# A three-helix minibinder against a VOC domain

A proline in a loop of the target, a VOC domain-containing protein, marks this binding site. Its nonpolar ring sits between two aspartates, with an arginine close by and a helix alongside.

Target sequence: MDIKNIDHIVLSVADVDASVKFYEEVLGMQAFCFTGADGQERKAVKFGATKINFHDLRAPVKPNAKNMTAGSADICLICAQPLEEILEELKSKGVAPIDGIVARSGANGKIRSLYLRDPDGNLLELSNYV

Starting 70-residue minibinder: MNLVDQFFDALQRAQRALREGNLRRARRFLRRMRRLLAEIEGAGSLAEFYLEILRQHIRRFAAEFRAAQQ

A model of the two together, with the target as the first chain:
């Protein structure tokens, strides 16, 4: 078996529209819709070669994680822009990081990171490789 | 600690207290969320759509708390 990449992740959320708005307007991801297997419209965001699907906590989509809990995700995203520029962008959008810029270890070496909370309190780490 | 981070900490603690049946602690953290939101609003630095997200968290939890008292 040779796993190449994470294709997508699923976040369990309290309000799908609020999540889409945040990931699109604050993080610059591309919002889109698709039709699920049950014929219902689902909302997602794309970035790079990956997407995030949003599952409403009150209307679970099967199959699903056994413990659907808002705010349980901790995600590190590698950013193309320097974190100093990202800080200014976040400030202009009225979103404050909770920590950073600090040194951390990534999968392929040292990174610099800042952290913020999404609409459900998920931890988002935004990073540059050193 | 950032005020938004404190808000989500209070929310998590409120939800845990409610799951454990500790209504007194759940009420304490509900009050803390309300105080933190007022402080965040007074600071004037957070976008309105984000403030509405936090308000909705309080409304949702308050409804769950009321249901648990019955």
């Amino acid at each position: 078996m040779d796993i190449k990449n994470i294709d997508h992740i699923v976040l369990s959320v309290a309000d799908v529209d609020a999540s889409v708005k945040f990931y699109e307007e604050v993080l610059g991801m591309q919002a889109f819709c698709f039709t699920g297997a049950d014929g219902q419209e689902r909302k997602a965001v794309k970035f790079g070669a990956t997407k995030i699907n949003f599952h409403d906590l009150r209307a679970p989509v099967k199959p699903n994680a056994k413990n659907m809990t808002a705010g349980s995700a901790d995600i590190c995203l590698i950013c193309a822009q320097p974190l100093e520029e990202i800080l200014e962008e976040l400030k202009s959008k009225g979103v404050a990081p909770i920590d950073g810029i600090v040194a951390r270890s990534g999968a392929n070496g040292k990174i610099r990171s800042l952290y913020l909370r999404d609409p459900d309190g998920n931890l988002l780490e935004l990073s540059n490789y050193v | 600690m950032n005020l938004v981070d404190q808000f989500f900490d209070a929310l998590q603690r409120a939800q845990r207290a409610l799951r454990e049946g500790n209504l007194r602690r759940a009420r304490r953290f509900l009050r803390r969320m309300r105080r933190l939101l007022a402080e965040i609003e007074g600071a004037g630095s957070l976008a309105e759509f984000y403030l509405e997200i936090l308000r909705q968290h309080i409304r949702r939890f308050a409804a769950e708390f009321r249901a648990a008292q019955q």

All structures and effects on binding described here were predicted by computer, and none was measured.

The proline is target P119, which the starting binder approached with F8 from helix 1 and I53 and H57 from helix 3. Binder N2 and D5 lay against target I98, and D5 also formed a salt bridge with target R117. Binder A47 met target G94, while binder F49 and Y50 faced the neighbouring target helix. Each design was made from the best one so far, called the reference, and compared with it. Mutations always refer to the binder.

## The surface around target P119

The first design carried L11R and was predicted to be very harmful. Binder L11, in helix 1, had no stable contact with the target, and with arginine there the complex could not be modelled reliably. No lost contact explained this, and the starting design remained the reference.

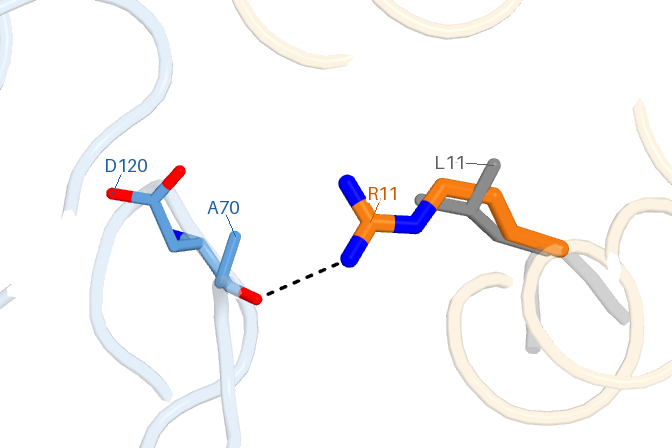
L11R near target A70 and D120, with the old side chain in gray, the new one in orange and target residues in blue. Each close-up shows one of several predicted models, with close polar atoms joined by dashes; only those that persist from model to model count as bonds in the text.

M1Q, A47G and I53F together also ranked far worse, again without a dependable binding mode. Binder M1 had made no lasting contact, but A47 had shared a backbone hydrogen bond with target G94, and I53 had rested on target P119. Glycine may have loosened the binder's loop, or phenylalanine may have crowded the proline; the design could not separate these possibilities.

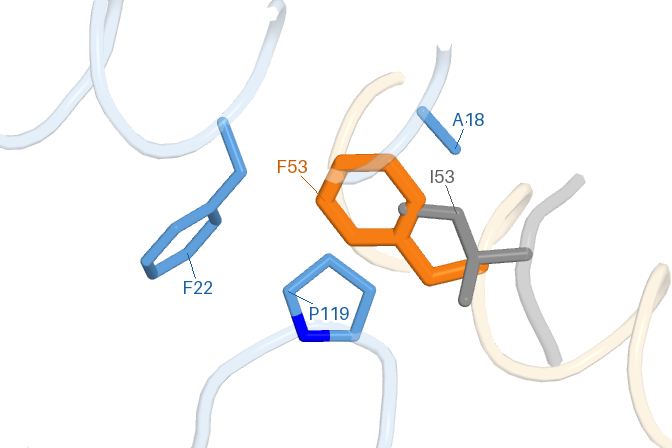
I53F with target A18, F22 and P119.

Combining L11R, L46T and I53V gave a predicted gain. Binder R11 only grazed target A70. In the loop before helix 3, binder L46 had brushed target G94 and V95, whereas T46 brushed only G94. Binder V53 kept the contact with target P119 using a side chain one carbon smaller. A better fit at the proline or a more polar loop could have helped, but no mutation could be credited alone. Evidently arginine at position 11 was tolerable in this company. All three mutations entered the new reference.

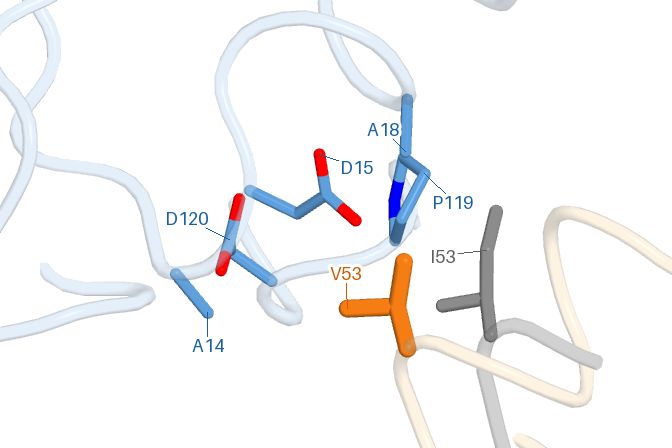
I53V among target A14, D15, A18, P119 and D120.

## The target helix at K21, F22 and V26

F49W, made on its own, was expected to enhance affinity. In the reference, binder F49 lay against target K21 and F22 from the start of helix 3. Tryptophan kept these partners and reached target V26 as well. Its larger ring system probably covered more of the nonpolar patch formed by phenylalanine, valine and the hydrocarbon stem of lysine. Although binder R60 drew back from target A14, this design became the reference.

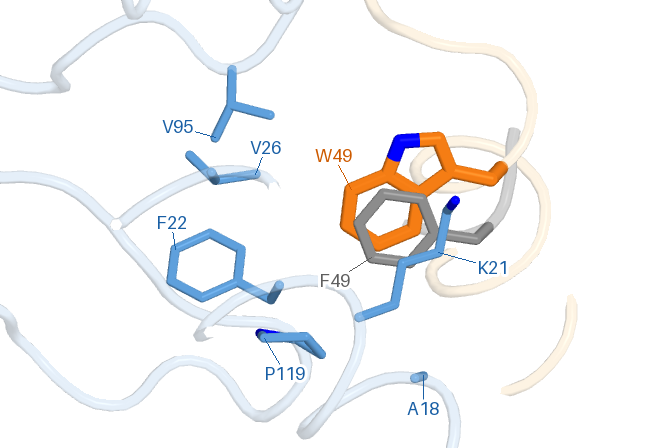
F49W with target A18, K21, F22, V26, V95 and P119.

## Target R117 and the stretch from G94 to I98

A large predicted loss followed D5N, A47Q and R60N. Binder N5 still touched target I98, but its neutral amide offered target R117 only a hydrogen bond where aspartate had made a salt bridge. Binder Q47 lost the backbone bond to target G94 and merely skimmed K93. Binder N60 bonded to target R58, replacing the arginine's faint contacts with target A14 and D15.

The aromatic residues shifted too. Binder F8 left target P119, binder W49 exchanged target V26 for A18, and binder Y50 gained contact with target D118, including a backbone hydrogen bond. The new contacts apparently did not make up for the old ones, though the responsible mutation could not be identified.

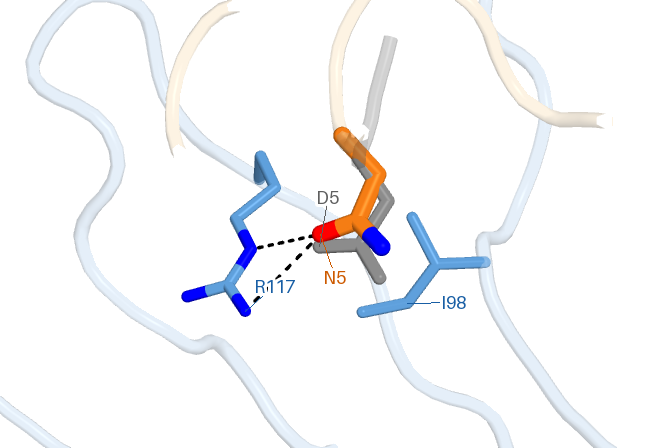
D5N beside target I98 and R117.

N2Y ranked worse than the reference. Near the binder's N-terminus, N2 had touched target I98 and hydrogen-bonded to the backbone of target P97. Tyrosine lay against both residues but made no such bond, suggesting that extra nonpolar contact was a poor substitute for a small polar group here.

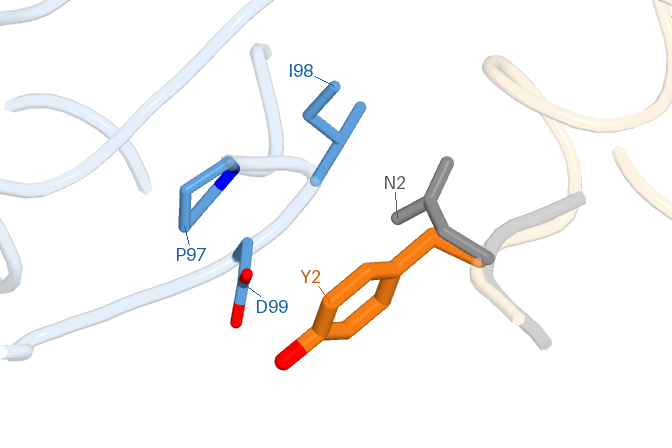
N2Y beside target P97, I98 and D99.

N2P was likewise predicted to be harmful. Binder P2 retained only the contact with target I98. Proline has no hydrogen-bond donor in either its side chain or its backbone, so, like tyrosine, it may have suffered from losing the link to target P97. The reference kept N2.

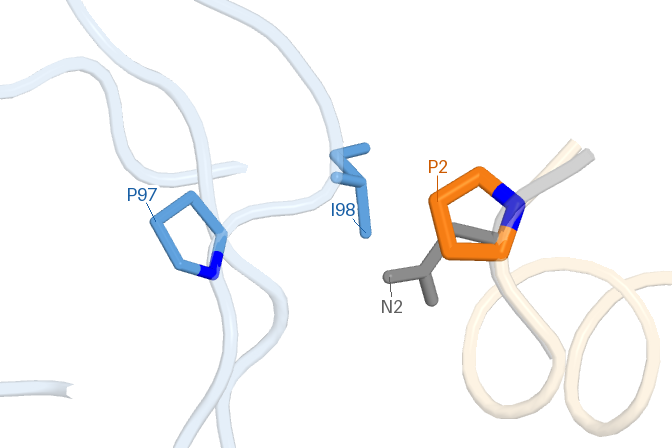
N2P beside target P97 and I98.

R11Y, A47N and R60L were expected to reduce affinity greatly. No trustworthy complex emerged, so the new side chains could not be assigned contacts. Of the replaced binder residues, only A47 had been firmly engaged, at target G94. That made A47N a reasonable suspect, without clearing the other two.

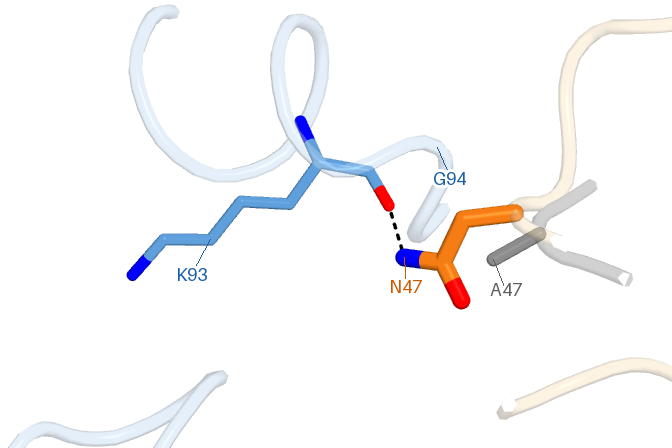
A47N near target K93 and G94.

The pair N2H and R60M ranked far worse. Binder H2 preserved both the hydrogen bond to target P97 and the contact with I98, and binder M60 settled against target A14 and L57. Binder Y50 also gained contacts with target D118 and P119. However, binder F8 lost target P119, and binder A47 lost its backbone bond to target G94. Mutations that looked acceptable locally seem to have shifted the binder at a cost elsewhere.

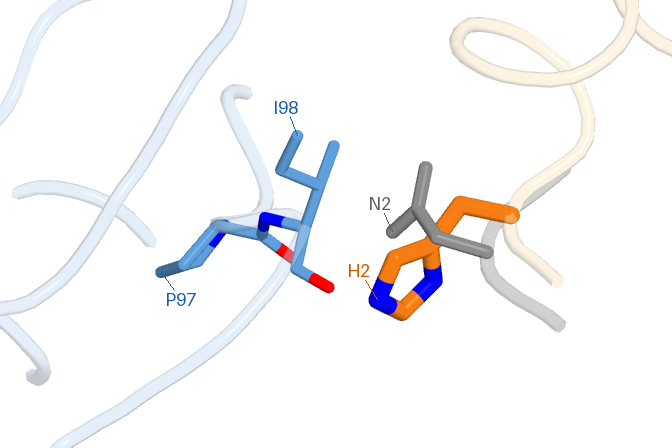
N2H beside target P97 and I98.

## The edges of the interface

R11L with E48R was predicted to be helpful. Neither binder position held a stable target contact before or after, and binder N2 actually lost its hydrogen bond to target P97, so the contacts did not explain the gain. The bond was evidently dispensable in this setting. Reversing the charge at position 48, early in helix 3, might have improved the binder's own stability or its long-range electrostatics. This design became the reference, with L11 restored and R48 added.

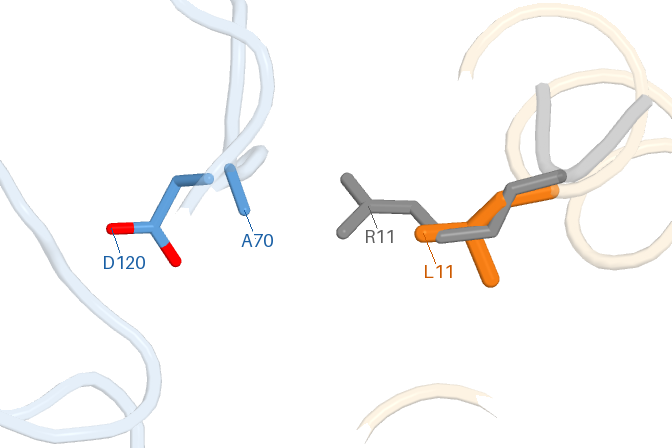
R11L near target A70 and D120.

N2R, V4F and R60K produced a large predicted loss, with no reliable placement of the binder. Binder N2 had rested on target I98, while binder V4 and R60 had only brushed target R117 and A14, respectively. Bulkier residues at positions 2 and 4 might have obstructed the approach of helix 1, but there was no dependable structure to confirm it.

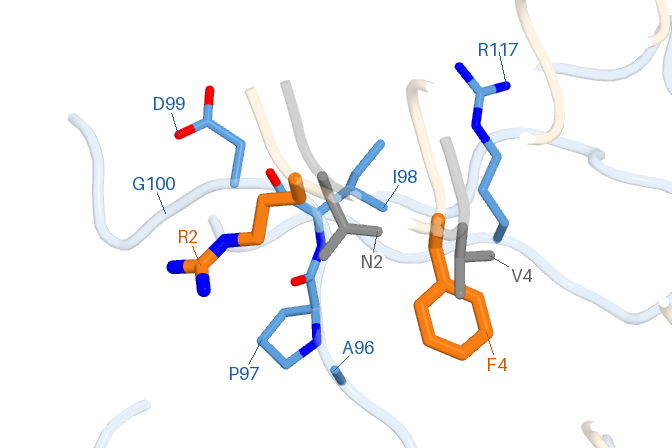
N2R and V4F near target A96, P97, I98, D99, G100 and R117.

L11R returned alongside A43E, and the pair was predicted to be harmless. Binder R11 made glancing contact with target A70 and D120, and position 43, in helix 2, stayed clear of the target. The effect of arginine at position 11 thus appeared to depend on the surrounding sequence. The result also hinted that E48R had driven the earlier gain, although it was never tested alone. The reference was retained.

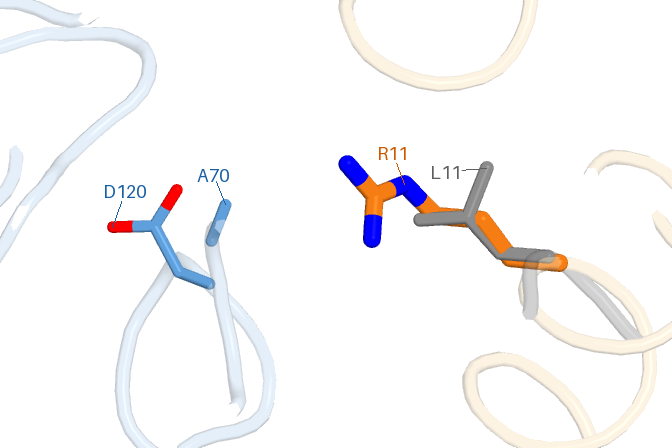
L11R with target A70 and D120.

With G42R and A43E, the ranking hardly moved. Neither of these helix 2 positions engaged the target before or after mutation, which probably explained why two new charges were tolerated. They were not carried forward.

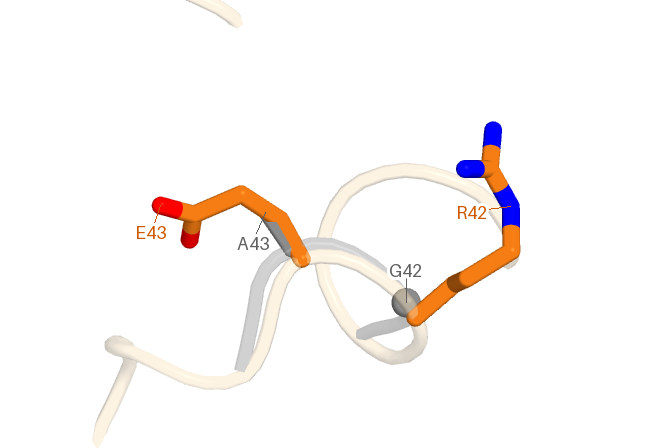
G42R and A43E, with no target residue near enough to be drawn.

A38R, S45T and E64A were also predicted to be about neutral. Binder positions 38 and 64 had no persistent target partners, and binder T45 grazed target G94 just as serine had. With the interface essentially unchanged, the reference stood.

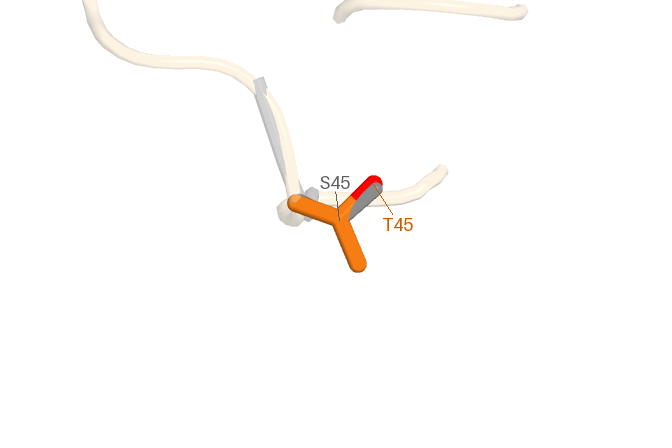
S45T, with no target residue close enough to appear.

## Helices 1 and 3 across the centre of the site

A47G, W49F and V53I ranked far worse. Binder G47 lost its hold on target G94. Glycine can form the same backbone bond as alanine, so its flexibility or its missing methyl group may have been the problem. Binder F49 touched target K21, F22, E25 and V26, and binder I53 still met target P119. The longer list of partners at position 49 did not rescue the design. Two of these mutations undid changes from earlier improved designs, so the loss could not be assigned to glycine alone.

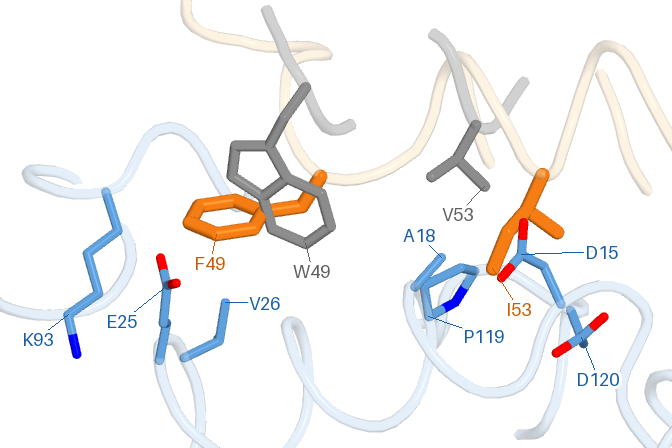
W49F and V53I among target D15, A18, E25, V26, K93, P119 and D120.

N2S with D5F was expected to reduce affinity sharply. Binder S2 restored a hydrogen bond to target P97 but gave up I98. Binder F5 touched target I98 yet could not form the salt bridge with R117. Binder F8 lost target P119 and D120, while binder H57 picked up D120. As in the design containing D5N, removing the negative charge coincided with F8 leaving the proline, which suggested that the salt bridge helped to position helix 1.

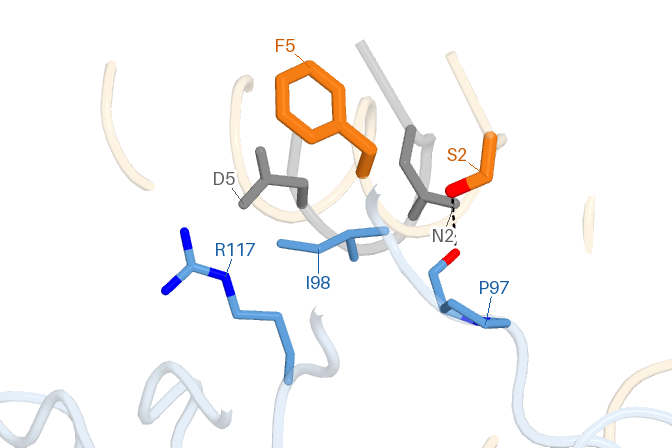
N2S and D5F beside target P97, I98 and R117.

V53P left the predicted affinity about the same. Binder P53 kept target P119 and added A18. Binder A47 lost target G94, but binder T46 took over hydrogen bonding to that backbone. Binder N2 bonded to the backbone of target A96, binder W49 reached target E25, and binder F8 left target R117. These exchanges may have balanced out. Proline usually strains a helix, and its tolerance here may have reflected its compact, nonpolar ring. The reference kept V53.

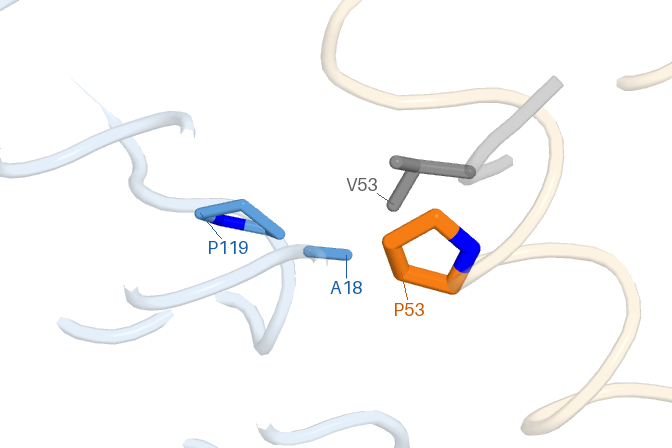
V53P with target A18 and P119.

## The whole interface

The best design was the one produced by R11L and E48R. It differed from the start by L46T, E48R, F49W and I53V, ranked far better, and had a confidently predicted interface.

Final sequence: MNLVDQFFDALQRAQRALREGNLRRARRFLRRMRRLLAEIEGAGSTARWYLEVLRQHIRRFAAEFRAAQQ

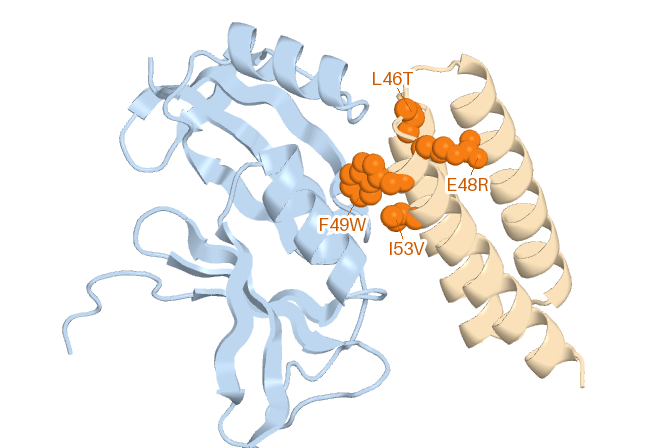
The final complex, with the target in pale blue, the binder in pale orange and side chains that differ from the start as orange spheres.

The predictions favored a binder that surrounded target P119 and its neighbours. Binder F8 supplied an aromatic ring across target R117, P119, D120 and G121, and a compact nonpolar residue such as V53 met the proline. Binder Y50 and H57 hydrogen-bonded to the backbones of target R117 and P119, respectively. F8, Y50 and H57 were never mutated, so their importance was inferred from contacts alone.

On one flank, the predictions favored a large aromatic residue, W49, over target K21, F22 and V26, with a small A47 holding the binder's loop against target G94. On the other, they favored a negative D5 opposite target R117 and a small polar N2 beside target I98.

The changes to avoid were tyrosine or proline at binder position 2 and, less certainly, loss of the charge at position 5 or replacement of A47 or R60, which were tested only in combinations. Outlying positions in helix 2 tolerated new charges, whereas additional contacts brought no predicted benefit in designs where binder F8 left target P119.